# Antibody Fv design against a Burkholderiales transposase family protein

Target, a transposase family protein from Burkholderiales: MILSTEALFTAALGLQSPWQVKHVELDTAKHRIDFDVQCNAKRLSCPHCGHADQGVHDRISKSWRHLDFIQSEAWLHADGPRVDGTACGKTTLVPAPGATAGSG

Starting Fv, numbered sequentially along each chain: VH: QVQLVQSGAEVKKPGASVKVSCKASGYNFENSLIHWVRQAPGQGLEYMGWIFPGLGMTNYAQKFQGRVTMTRDTSISTVYMEVRRLRSDDTAVYYCATSIKGSTVWGQGTLVTVSS VL: DIVMTQSPSSLSASVGDRVTITCRASQNIGGLLHWYQHEPGKAPKLLIYAADNLAGGVTSRFSGSGSGTDFTLTISTLQPEDFATYYCLQTGYLSETFGGGTKVDIK

Predicted structure:
């Protein structure tokens, strides 16, 4: 497979495994580019307690703004996984790495 | 049906430039990278670079940096690849390609012959 | 740019043989290596993507393995239609690179 558009923007958005762009929708007339981002891991570290290999409870839809690409407003959309932390007993959303770019 | 149709064969002299077109159909032209690959006679495949037509972003392989320019015309769903200061070892079949839904679609190829 | 070293450059084999072709990347590319089959005058055909995934419509005689810098394409039982040149392609960096190719000829 040659480099896909999804793989290009996974790199350009600074996303690292297990996070990747699964779809890119560019609307040049509206000056907008939308990225659908996913986390493919079935087991993740709990963000609250740090324990590895925790199961995914569910996923929550989130959207956030990114810096513009050329003259296009960039938005990221993800179904972010929430994990069940066995040590802390909490269900915690795993933040997407790109989610911190526009939120401060 | 996804299709890439390239311009016809060209004969050029050393020092000239060539501009090959690649017209896309059957998918959202602006949303997919278009890549260029060439093969000289008796040689292997050589990657040249890509363009993202929706934003006009490009990236060129190091060997071609400074000699190759890729552009697009979104109104006719067409990309162009230009090689300047042609040499005899630029004689090759030039292909455009795109990745759509996990498949790779190739243009039919354009023979560029560089001879005195 | 990443250099891809592909071996052997050519080989001769008979129908029914098991054929193994290797690629080595000059830097870690993870699993982002793909294998193409190519006959001159035709467009390249994708066989294996992301190291070990069989492309759609490709016979299971083809398999891939490897990660990091060392990758292998295997043809379990060579058929007459498999005599071609094979290329690896890395996409782990924005500037993609083909290996030098392996020509598989009839013995």
């Amino acid at each position: 497979m040659i480099l896909s558009t999804e793989a290009l923007f996974t790199a350009a958005l600074g996303l690292q495994s297990p996070w990747q762009v699964k779809h890119v929708e560019l609307d040049t007339a509206k000056h907008r580019i939308d990225f659908d981002v996913q986390c493919n891991a079935k087991r993740l570290s709990c963000p609250h307690c740090g324990h590895a290999d925790q199961g995914v409870h569910d996923r929550i839809s989130k959207s956030w703004r990114h810096l513009d690409f050329i003259q296009s407003e960039a938005w990221l959309h993800a179904d972010g996984p929430r994990v069940d932390g066995t040590a802390c007993g909490k269900t915690t959303l795993v933040p997407a790495p790109g989610a911190t770019a526009g939120s401060g | 049906q996804v299709q890439l149709v390239q311009s016809g064969a060209e004969v050029k002299k050393p020092g000239a430039s060539v501009k090959v077109s690649c017209k896309a159909s059957g998918y959202n032209f602006e949303n997919s990278l278009i890549h260029w690959v060439r093969q000289a006679p008796g040689q292997g495949l050589e990657y040249m670079g890509w363009i993202f037509p929706g934003l006009g972003m490009t990236n060129y392989a190091q060997k071609f940096q400074g000699r190759v320019t890729m552009t697009r015309d979104t109104s006719i769903s067409t990309v162009y690849m230009e090689v300047r200061r042609l040499r005899s070892d630029d004689t090759a079949v030039y292909y455009c390609a795109t990745s759509i839904k996990g498949s790779t679609v190739w243009g039919q190829g354009t023979l560029v012959t560089v001879s005195s | 740019d990443i250099v891809m070293t592909q071996s052997p450059s050519s080989l001769s084999a008979s129908v029914g043989d098991r054929v193994t072709i290797t690629c080595r990347a000059s830097q870690n590319i993870g699993g982002l290596l793909h294998w193409y089959q190519h006959e001159p005058g035709k467009a390249p055909k994708l066989l294996i993507y992301a190291a070990d995934n069989l492309a759609g419509g490709v016979t299971s005689r083809f398999s891939g393995s490897g990660s990091g810098t060392d990758f292998t394409l295997t043809i379990s039982t060579l058929q007459p239609e498999d005599f071609a040149t094979y290329y690896c392609l890395q996409t782990g960096y924005l500037s993609e690179t083909f290996g030098g190719g392996t020509k598989v000829d009839i013995k």

Every structure and outcome described here was predicted, and none came from a binding measurement.

## The target's N-terminus and first helix

Trial 1 applied VH N28S + VH S32G + VL L89W to the starting design, the initial template. VL Leu89 lay against target Ile2, VH Ser32 grazed target Thr5, and VH Asn28 had no lasting contact. Predicted affinity was far lower, and the substitutions were dropped. No reliable binding mode emerged, though tryptophan may have been too bulky for the space beside Ile2.

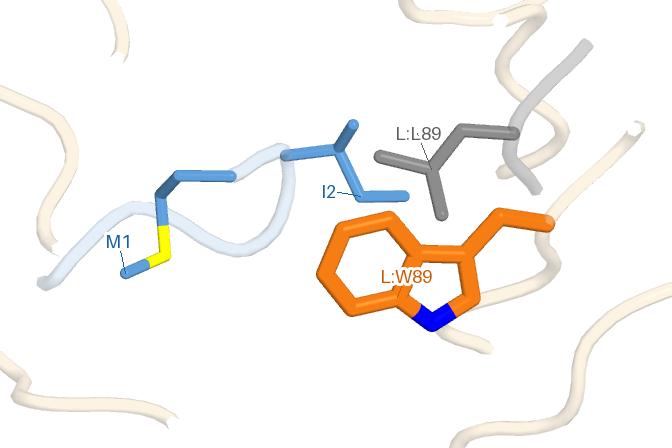
VL L89W beside target Met1 and Ile2, with the old side chain in gray, the new one in orange and target residues in blue. Dashes in these pictures mark polar contacts in a single prediction; the text follows the consensus of the predictions, so the two can differ.

Trial 2 made VH L33Q + VL L94I + VL E96I. VH Leu33 covered target Leu3, Ser4, Thr5 and Leu8, VL Leu94 also met Leu8, and VL Glu96 hydrogen-bonded to the Leu3 backbone. The variant had lower predicted affinity. VH Gln33 bonded to target Ser4 and Thr5, and VL Ile94 reached target Ala12, but VL Ile96 scarcely met Leu3. These contacts probably could not replace the glutamate's hold on the backbone.

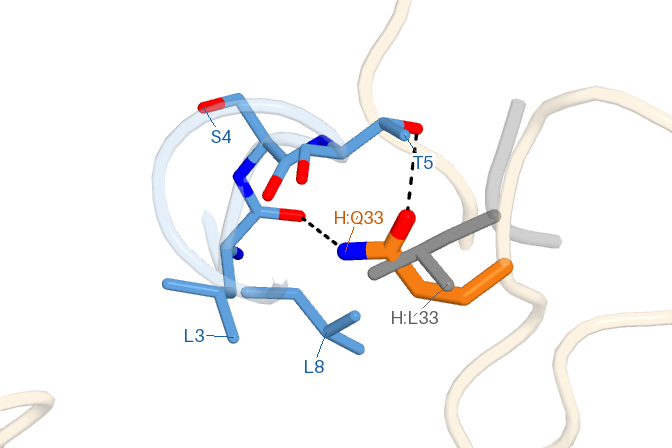
VH L33Q with target Leu3, Ser4, Thr5 and Leu8.

Trial 3 combined VH N31P + VH F52Y + VL E96F. VH Asn31 hydrogen-bonded to target Thr5, Val24 and Leu26, VH Phe52 rested on target Thr5, Phe9 and Leu26, and VL Glu96 held target Leu3. Predicted affinity came out lower. VH Tyr52 additionally reached target Ile33, while VH Pro31 and VL Phe96 offered only nonpolar contact, apparently a poor exchange for the lost hydrogen bonds.

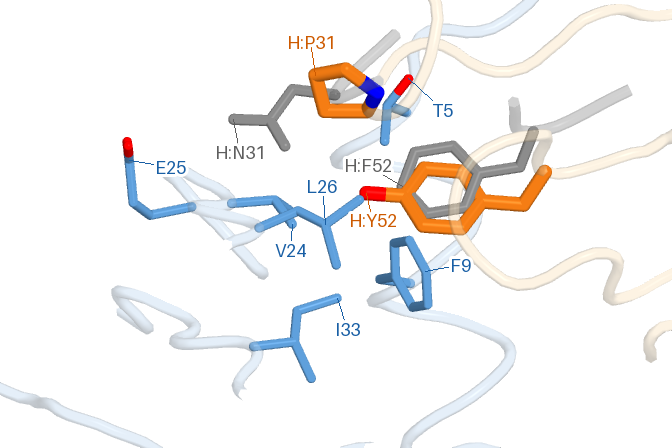
VH F52Y + VH N31P near target Thr5, Phe9, Val24, Leu26 and Ile33.

In trial 4, VL L89M + VL E96Y changed residues that both touched target Ile2, with the glutamate also bonding to target Leu3. The result was a much lower predicted affinity. The complex could not be modelled with confidence, so crowding of the target's N-terminus by the tyrosine ring is only a possibility.

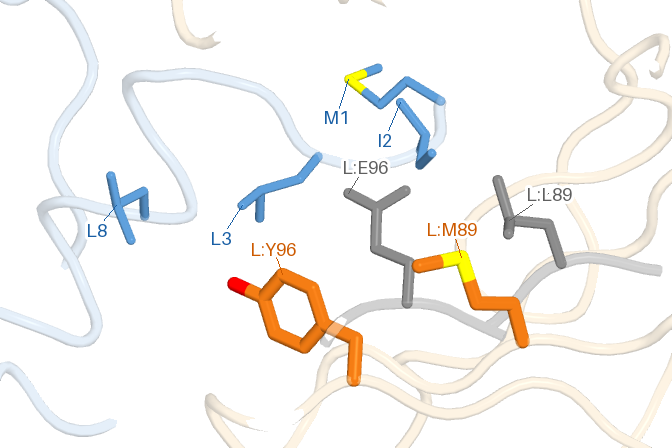
VL E96Y + VL L89M around target Met1, Ile2, Leu3 and Leu8.

## The surface around target Leu26

Trial 5 introduced VH N28H + VH L55F. VH Asn28 had no regular partner, and VH Leu55 touched target Leu26. Predicted affinity was essentially unchanged, so the template stayed. VH His28 hydrogen-bonded to target Glu25, and VH Phe55 spread across target Phe9, Leu26, Ile33, Phe69, Ile70 and Ser72. An aromatic ring suits this mostly hydrophobic patch, and the contacts do not clearly explain the lack of benefit.

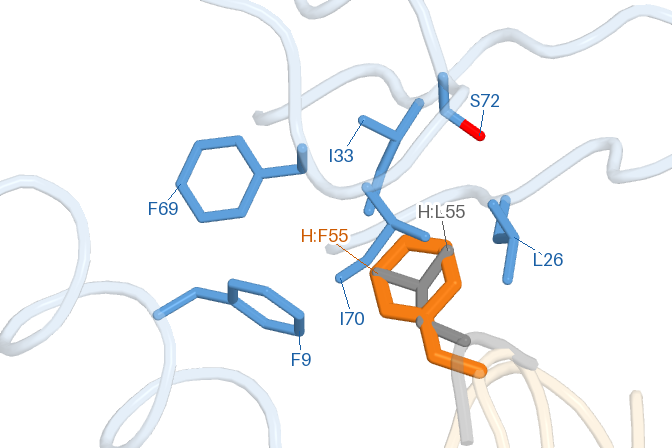
VH L55F with target Phe9, Leu26, Ile33, Phe69, Ile70 and Ser72.

Trial 6 tested VH S32G + VH G54I + VL Y49F. VH Ser32 brushed target Thr5, VH Gly54 skirted target Leu26 and Thr28, and VL Tyr49 lay on target Met1. This gave lower predicted affinity. VH Ile54 settled against Leu26 and Thr28 and VL Phe49 kept Met1, but VH Asn31 lost its bond to target Val24. Adding one glycine and removing another may have disturbed the loop shapes.

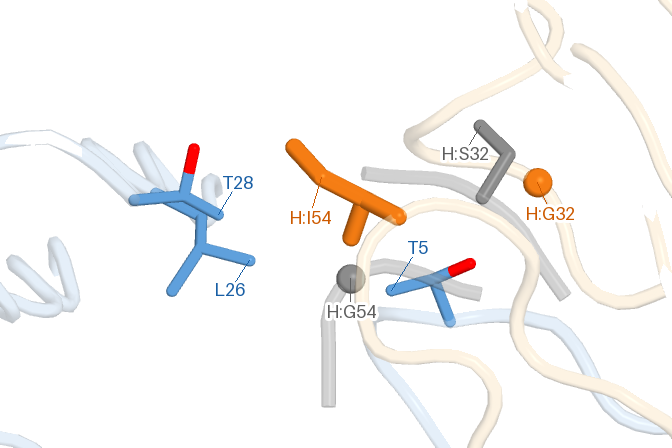
VH G54I + VH S32G beside target Thr5, Leu26 and Thr28.

## The heavy-chain loops along the target's N-terminus and helix

Trial 7 was VH E30Q + VH H35Y + VH W50L. VH His35 touched target Ile2 and bonded to the target Leu3 backbone, VH Trp50 covered target Leu3 and Leu8, and VH Glu30 was peripheral. Predicted affinity was lower than the template's. VH Tyr35 bonded to target Met1 instead, VH Leu50 kept only Leu8, and CDR-H1 lost its backbone bonds to target Thr5. A looser hold on Leu3 is a plausible cause.

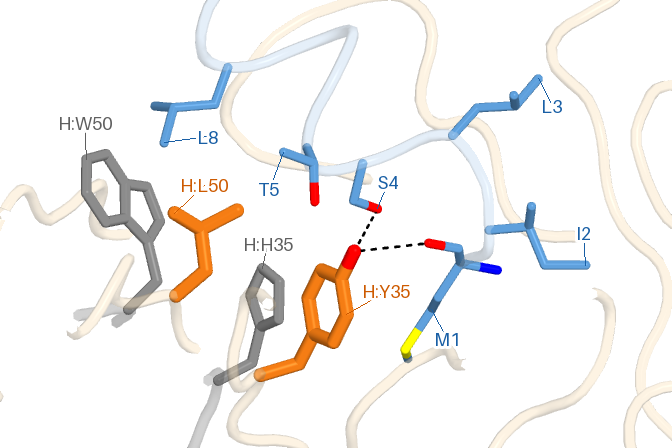
VH H35Y + VH W50L with target Met1 through Thr5 and Leu8.

Trial 8 brought together VH N31Y + VH L33Q + VH S99R. VH Asn31 bonded to target Thr5, Val24 and Leu26, VH Leu33 covered the start of the target helix, and VH Ser99 met target Ser4. Lower predicted affinity followed. VH Tyr31 lacked the Val24 bond, VH Gln33 traded much of the packing for hydrogen bonds, and VH Arg99 still reached only Ser4. Burying glutamine and arginine here may have cost more than it returned.

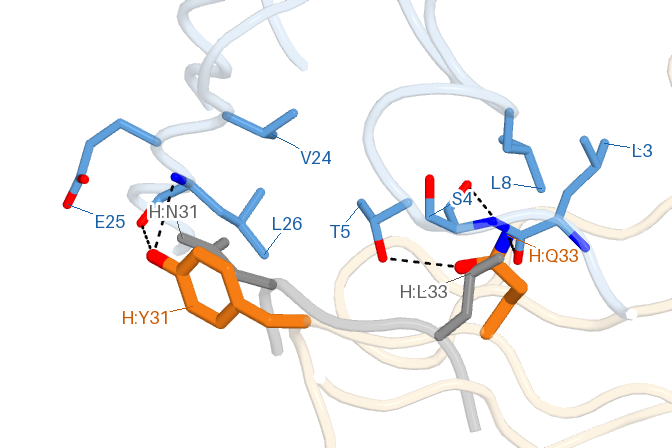
VH L33Q + VH N31Y near target Leu3, Ser4, Thr5, Leu8, Val24 and Leu26.

Trial 9 used VH N28Y + VH T104Y + VL E96L. VH Thr104 and VL Glu96 contacted target Ile2, the latter also bonding to target Leu3, while VH Asn28 was largely free. Predicted affinity ended up lower. VH Tyr28 just grazed target Leu26, VH Tyr104 found no stable partner, and VL Leu96 touched Leu3 without a hydrogen bond. The N-terminus was probably less well secured.

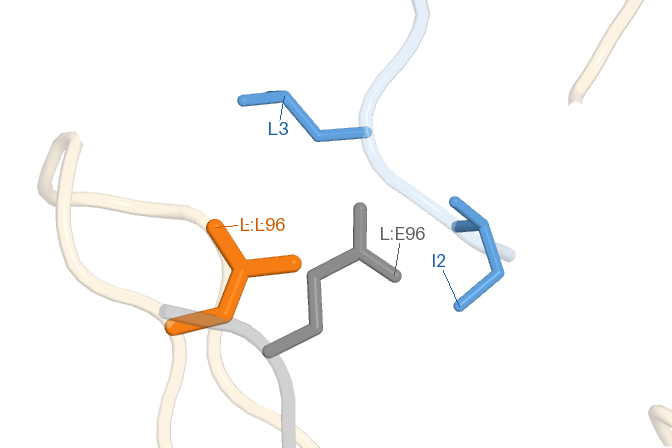
VL E96L beside target Ile2 and Leu3.

In trial 10, VH N31G + VH F52M + VH L55V altered residues that all contacted target Leu26, with VH Phe52 also covering target Thr5 and Phe9. Predicted affinity was sharply lower. There was no dependable structure to inspect, but trimming these side chains together may have removed too much support from this hydrophobic face.

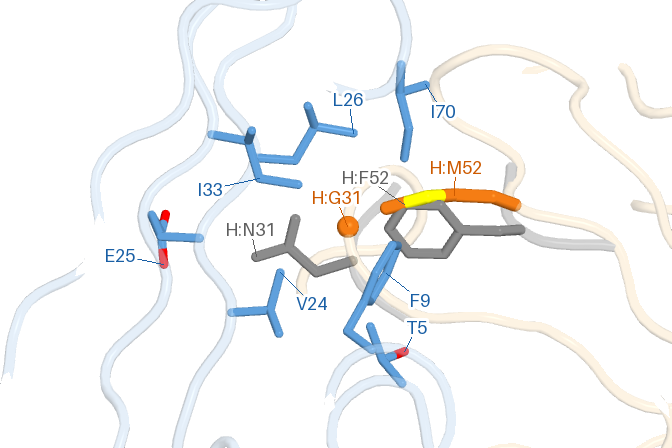
VH F52M + VH N31G with target Thr5, Phe9, Val24, Leu26, Ile33 and Ile70.

Trial 11 made VH S99L + VH T104E in CDR-H3, where Ser99 touched target Ser4 and Thr104 touched target Ile2. Predicted affinity was higher, and this variant became the template. VH Leu99 contacted target Met1, Ile2 and Ser4, while VH Glu104 lay against Met1 and Ile2 and hydrogen-bonded to the Ile2 backbone. Nonpolar cover for the side chains and a polar partner for the backbone likely outweighed the lost bond between VL Tyr36 and Met1. Neither substitution was tested alone.

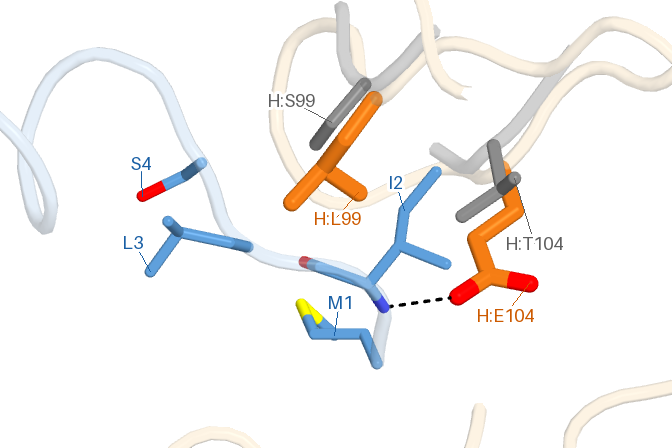
VH S99L + VH T104E around target Met1, Ile2, Leu3 and Ser4.

Trial 12 added VH N28Y + VH N31G + VH L99I to the new template. VH Asn28 brushed target Glu25, VH Asn31 bonded to target Thr5, Val24 and Leu26, and VH Leu99 covered the target's N-terminus. Predicted affinity hardly moved, and the template was retained. VH Ile99 matched leucine's contacts. VH Gly31 kept only the Thr5 bond, but VH Tyr28 met Glu25 and bonded to the Leu26 backbone, perhaps compensating.

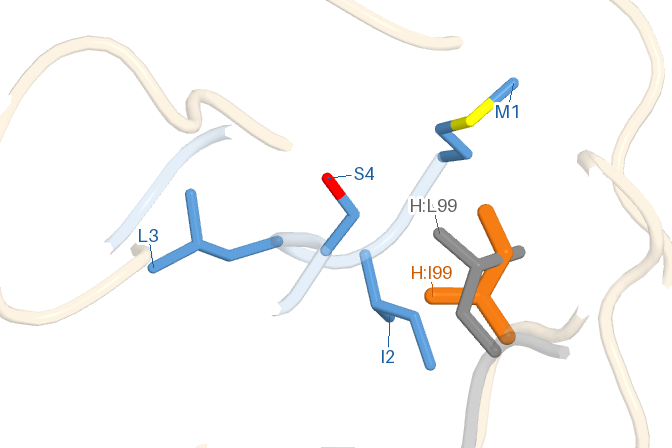
VH L99I with target Met1, Ile2, Leu3 and Ser4.

## The CDR-H2 tip and the cleft between VH and VL

Trial 13 tested VH G54Y + VH T98E + VL H34W. VL His34 lay on target Met1 and bonded to its backbone, VH Gly54 skirted target Leu26 and Thr28, and VH Thr98 grazed target Ile2. The variant's predicted affinity was far lower. With no trustworthy model, the cause is uncertain. Every replacement was larger, and tryptophan could have obstructed the Met1 site.

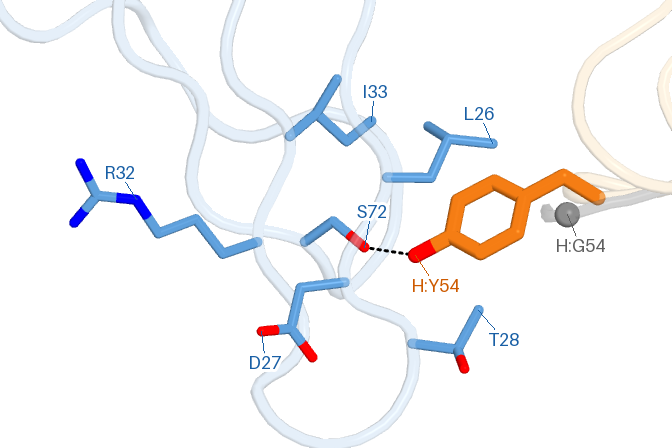
VH G54Y near target Leu26, Asp27, Thr28, Arg32, Ile33 and Ser72.

Trial 14 paired VH H35I + VH L55I. VH His35 touched target Ile2 and hydrogen-bonded to target Leu3, and VH Leu55 rested on target Leu26. Predicted affinity proved much lower, and the Fv could not be placed reliably. An isoleucine side chain cannot supply histidine's hydrogen bond, which may explain this, although branching close to the backbone at VH 55 could also have contributed.

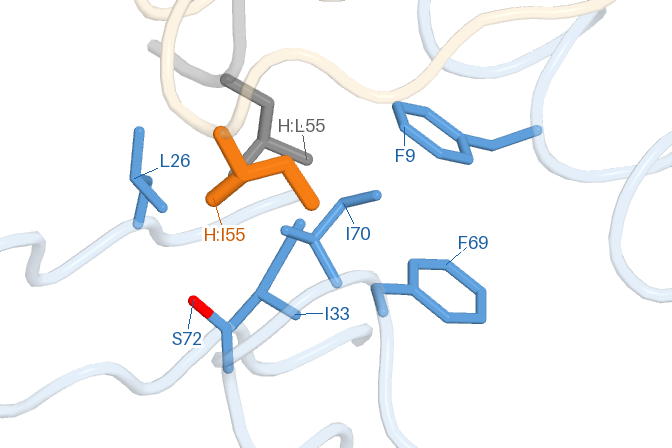
VH L55I with target Phe9, Leu26, Ile33, Phe69, Ile70 and Ser72.

Trial 15 introduced VH G54R + VH G102F + VL L89M. The glycines lay at the fringes of target Leu26 and Met1, respectively, and VL Leu89 contacted target Ile2. Against the template, predicted affinity was lower. VH Arg54 formed a salt bridge with target Glu25 and bonded to the Leu26 backbone, while the other replacements gained nothing. VH Asn31 lost its bonds to target Val24 and Leu26, and VH Leu33 lost target Leu8, suggesting a less favorable seating.

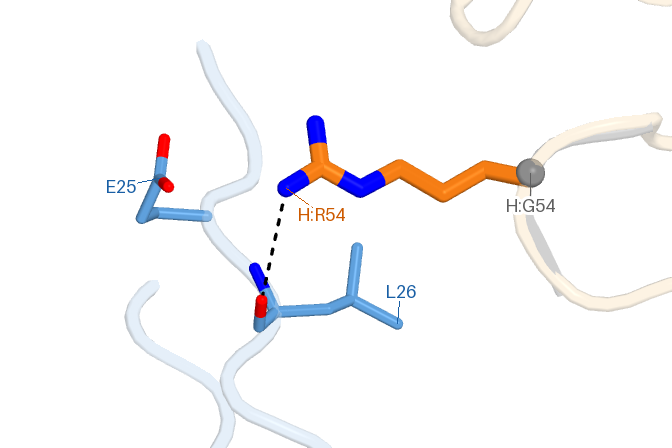
VH G54R beside target Glu25 and Leu26, with the old binder superimposed on the new pose.

## CDR-H1 and the start of the target helix

Trial 16 made VH S32A + VH L33A + VH L99E. VH Ser32 grazed target Thr5, VH Leu33 covered target Leu3, Thr5 and Leu8, and VH Leu99 met target Met1, Ile2 and Ser4. This left predicted affinity lower. VH Ala33 kept the backbone bond to Thr5 but packed against Leu8 alone. VH Glu99 lost Ile2 and sat near target Glu6, so charge repulsion probably compounded the thinner packing.

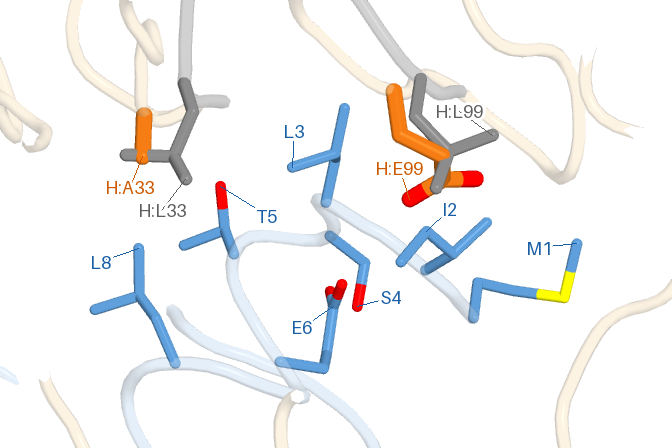
VH L99E + VH L33A with target Met1 through Glu6 and Leu8.

Trial 17 combined VH E30T + VH L33P + VL Y93S. VH Leu33 covered target Leu3, Thr5 and Leu8 and bonded to Thr5 through its own backbone. VH Glu30 brushed target Leu26 and Thr28, and VL Tyr93 had no lasting contact. With higher predicted affinity, the variant became the template. VH Pro33 fitted against target Ser4, Thr5 and Leu8 without that bond, and VH Thr30 and VL Ser93 made only glancing contact. VH Leu55 and Met57 gained target Phe9, and Met57 also reached target Phe69. Proline may have stiffened the loop in a suitable shape, but its share was not isolated.

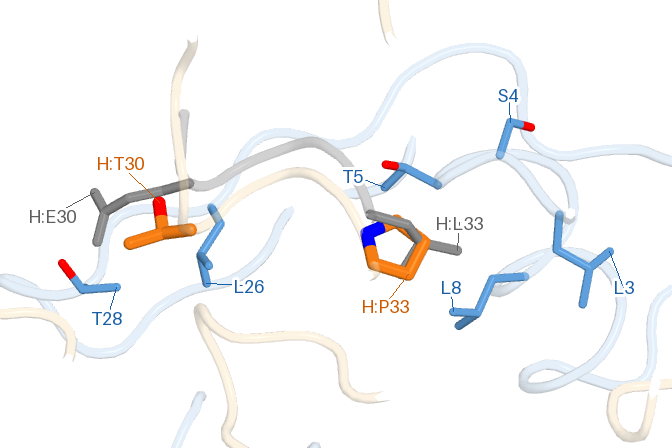
VH L33P + VH E30T near target Leu3, Ser4, Thr5, Leu8, Leu26 and Thr28.

## The whole interface

The best design carried VH E30T + VH L33P + VH S99L + VH T104E + VL Y93S. Its predicted affinity was far higher than the starting design's, and its interface was modelled with moderate confidence.

Final Fv: VH: QVQLVQSGAEVKKPGASVKVSCKASGYNFTNSPIHWVRQAPGQGLEYMGWIFPGLGMTNYAQKFQGRVTMTRDTSISTVYMEVRRLRSDDTAVYYCATLIKGSEVWGQGTLVTVSS VL: DIVMTQSPSSLSASVGDRVTITCRASQNIGGLLHWYQHEPGKAPKLLIYAADNLAGGVTSRFSGSGSGTDFTLTISTLQPEDFATYYCLQTGSLSETFGGGTKVDIK

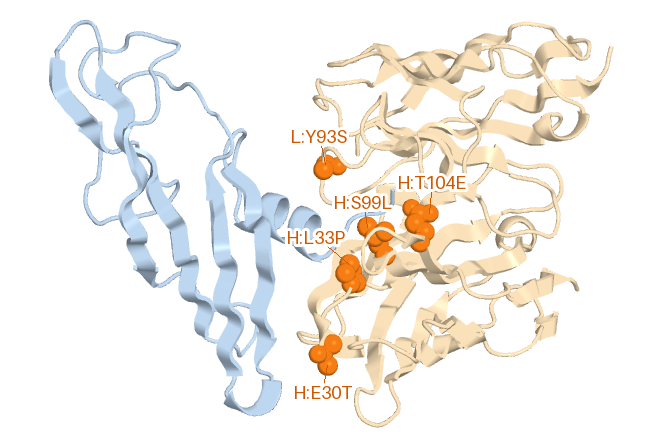
The final complex, with the target in pale blue, the Fv in pale orange and side chains changed from the start as orange spheres.

The predictions favored enclosing target Met1, Ile2 and Leu3 with nonpolar surface while giving their backbone polar partners. VH His35 and Glu104 and VL His34, Tyr36 and Glu96 supplied the hydrogen bonds. VL Leu46, Tyr49 and Leu89 supplied packing, along with leucine or isoleucine at VH 99.

Along the target helix and its neighboring hydrophobic patch, the favored design had proline at VH 33, aromatics at VH 50 and 52, and flexible nonpolar side chains at VH 55, VH 57 and VL 94. Extra contacts around target Glu25 brought no net predicted gain.

The predictions disfavored variants that replaced VL Glu96 or VH His35, altered VL His34 or Leu89, enlarged VH Gly54, put glutamine or alanine at VH 33, or placed a charge at VH 99. Each of these substitutions came with others, so the individual warnings remain inferences.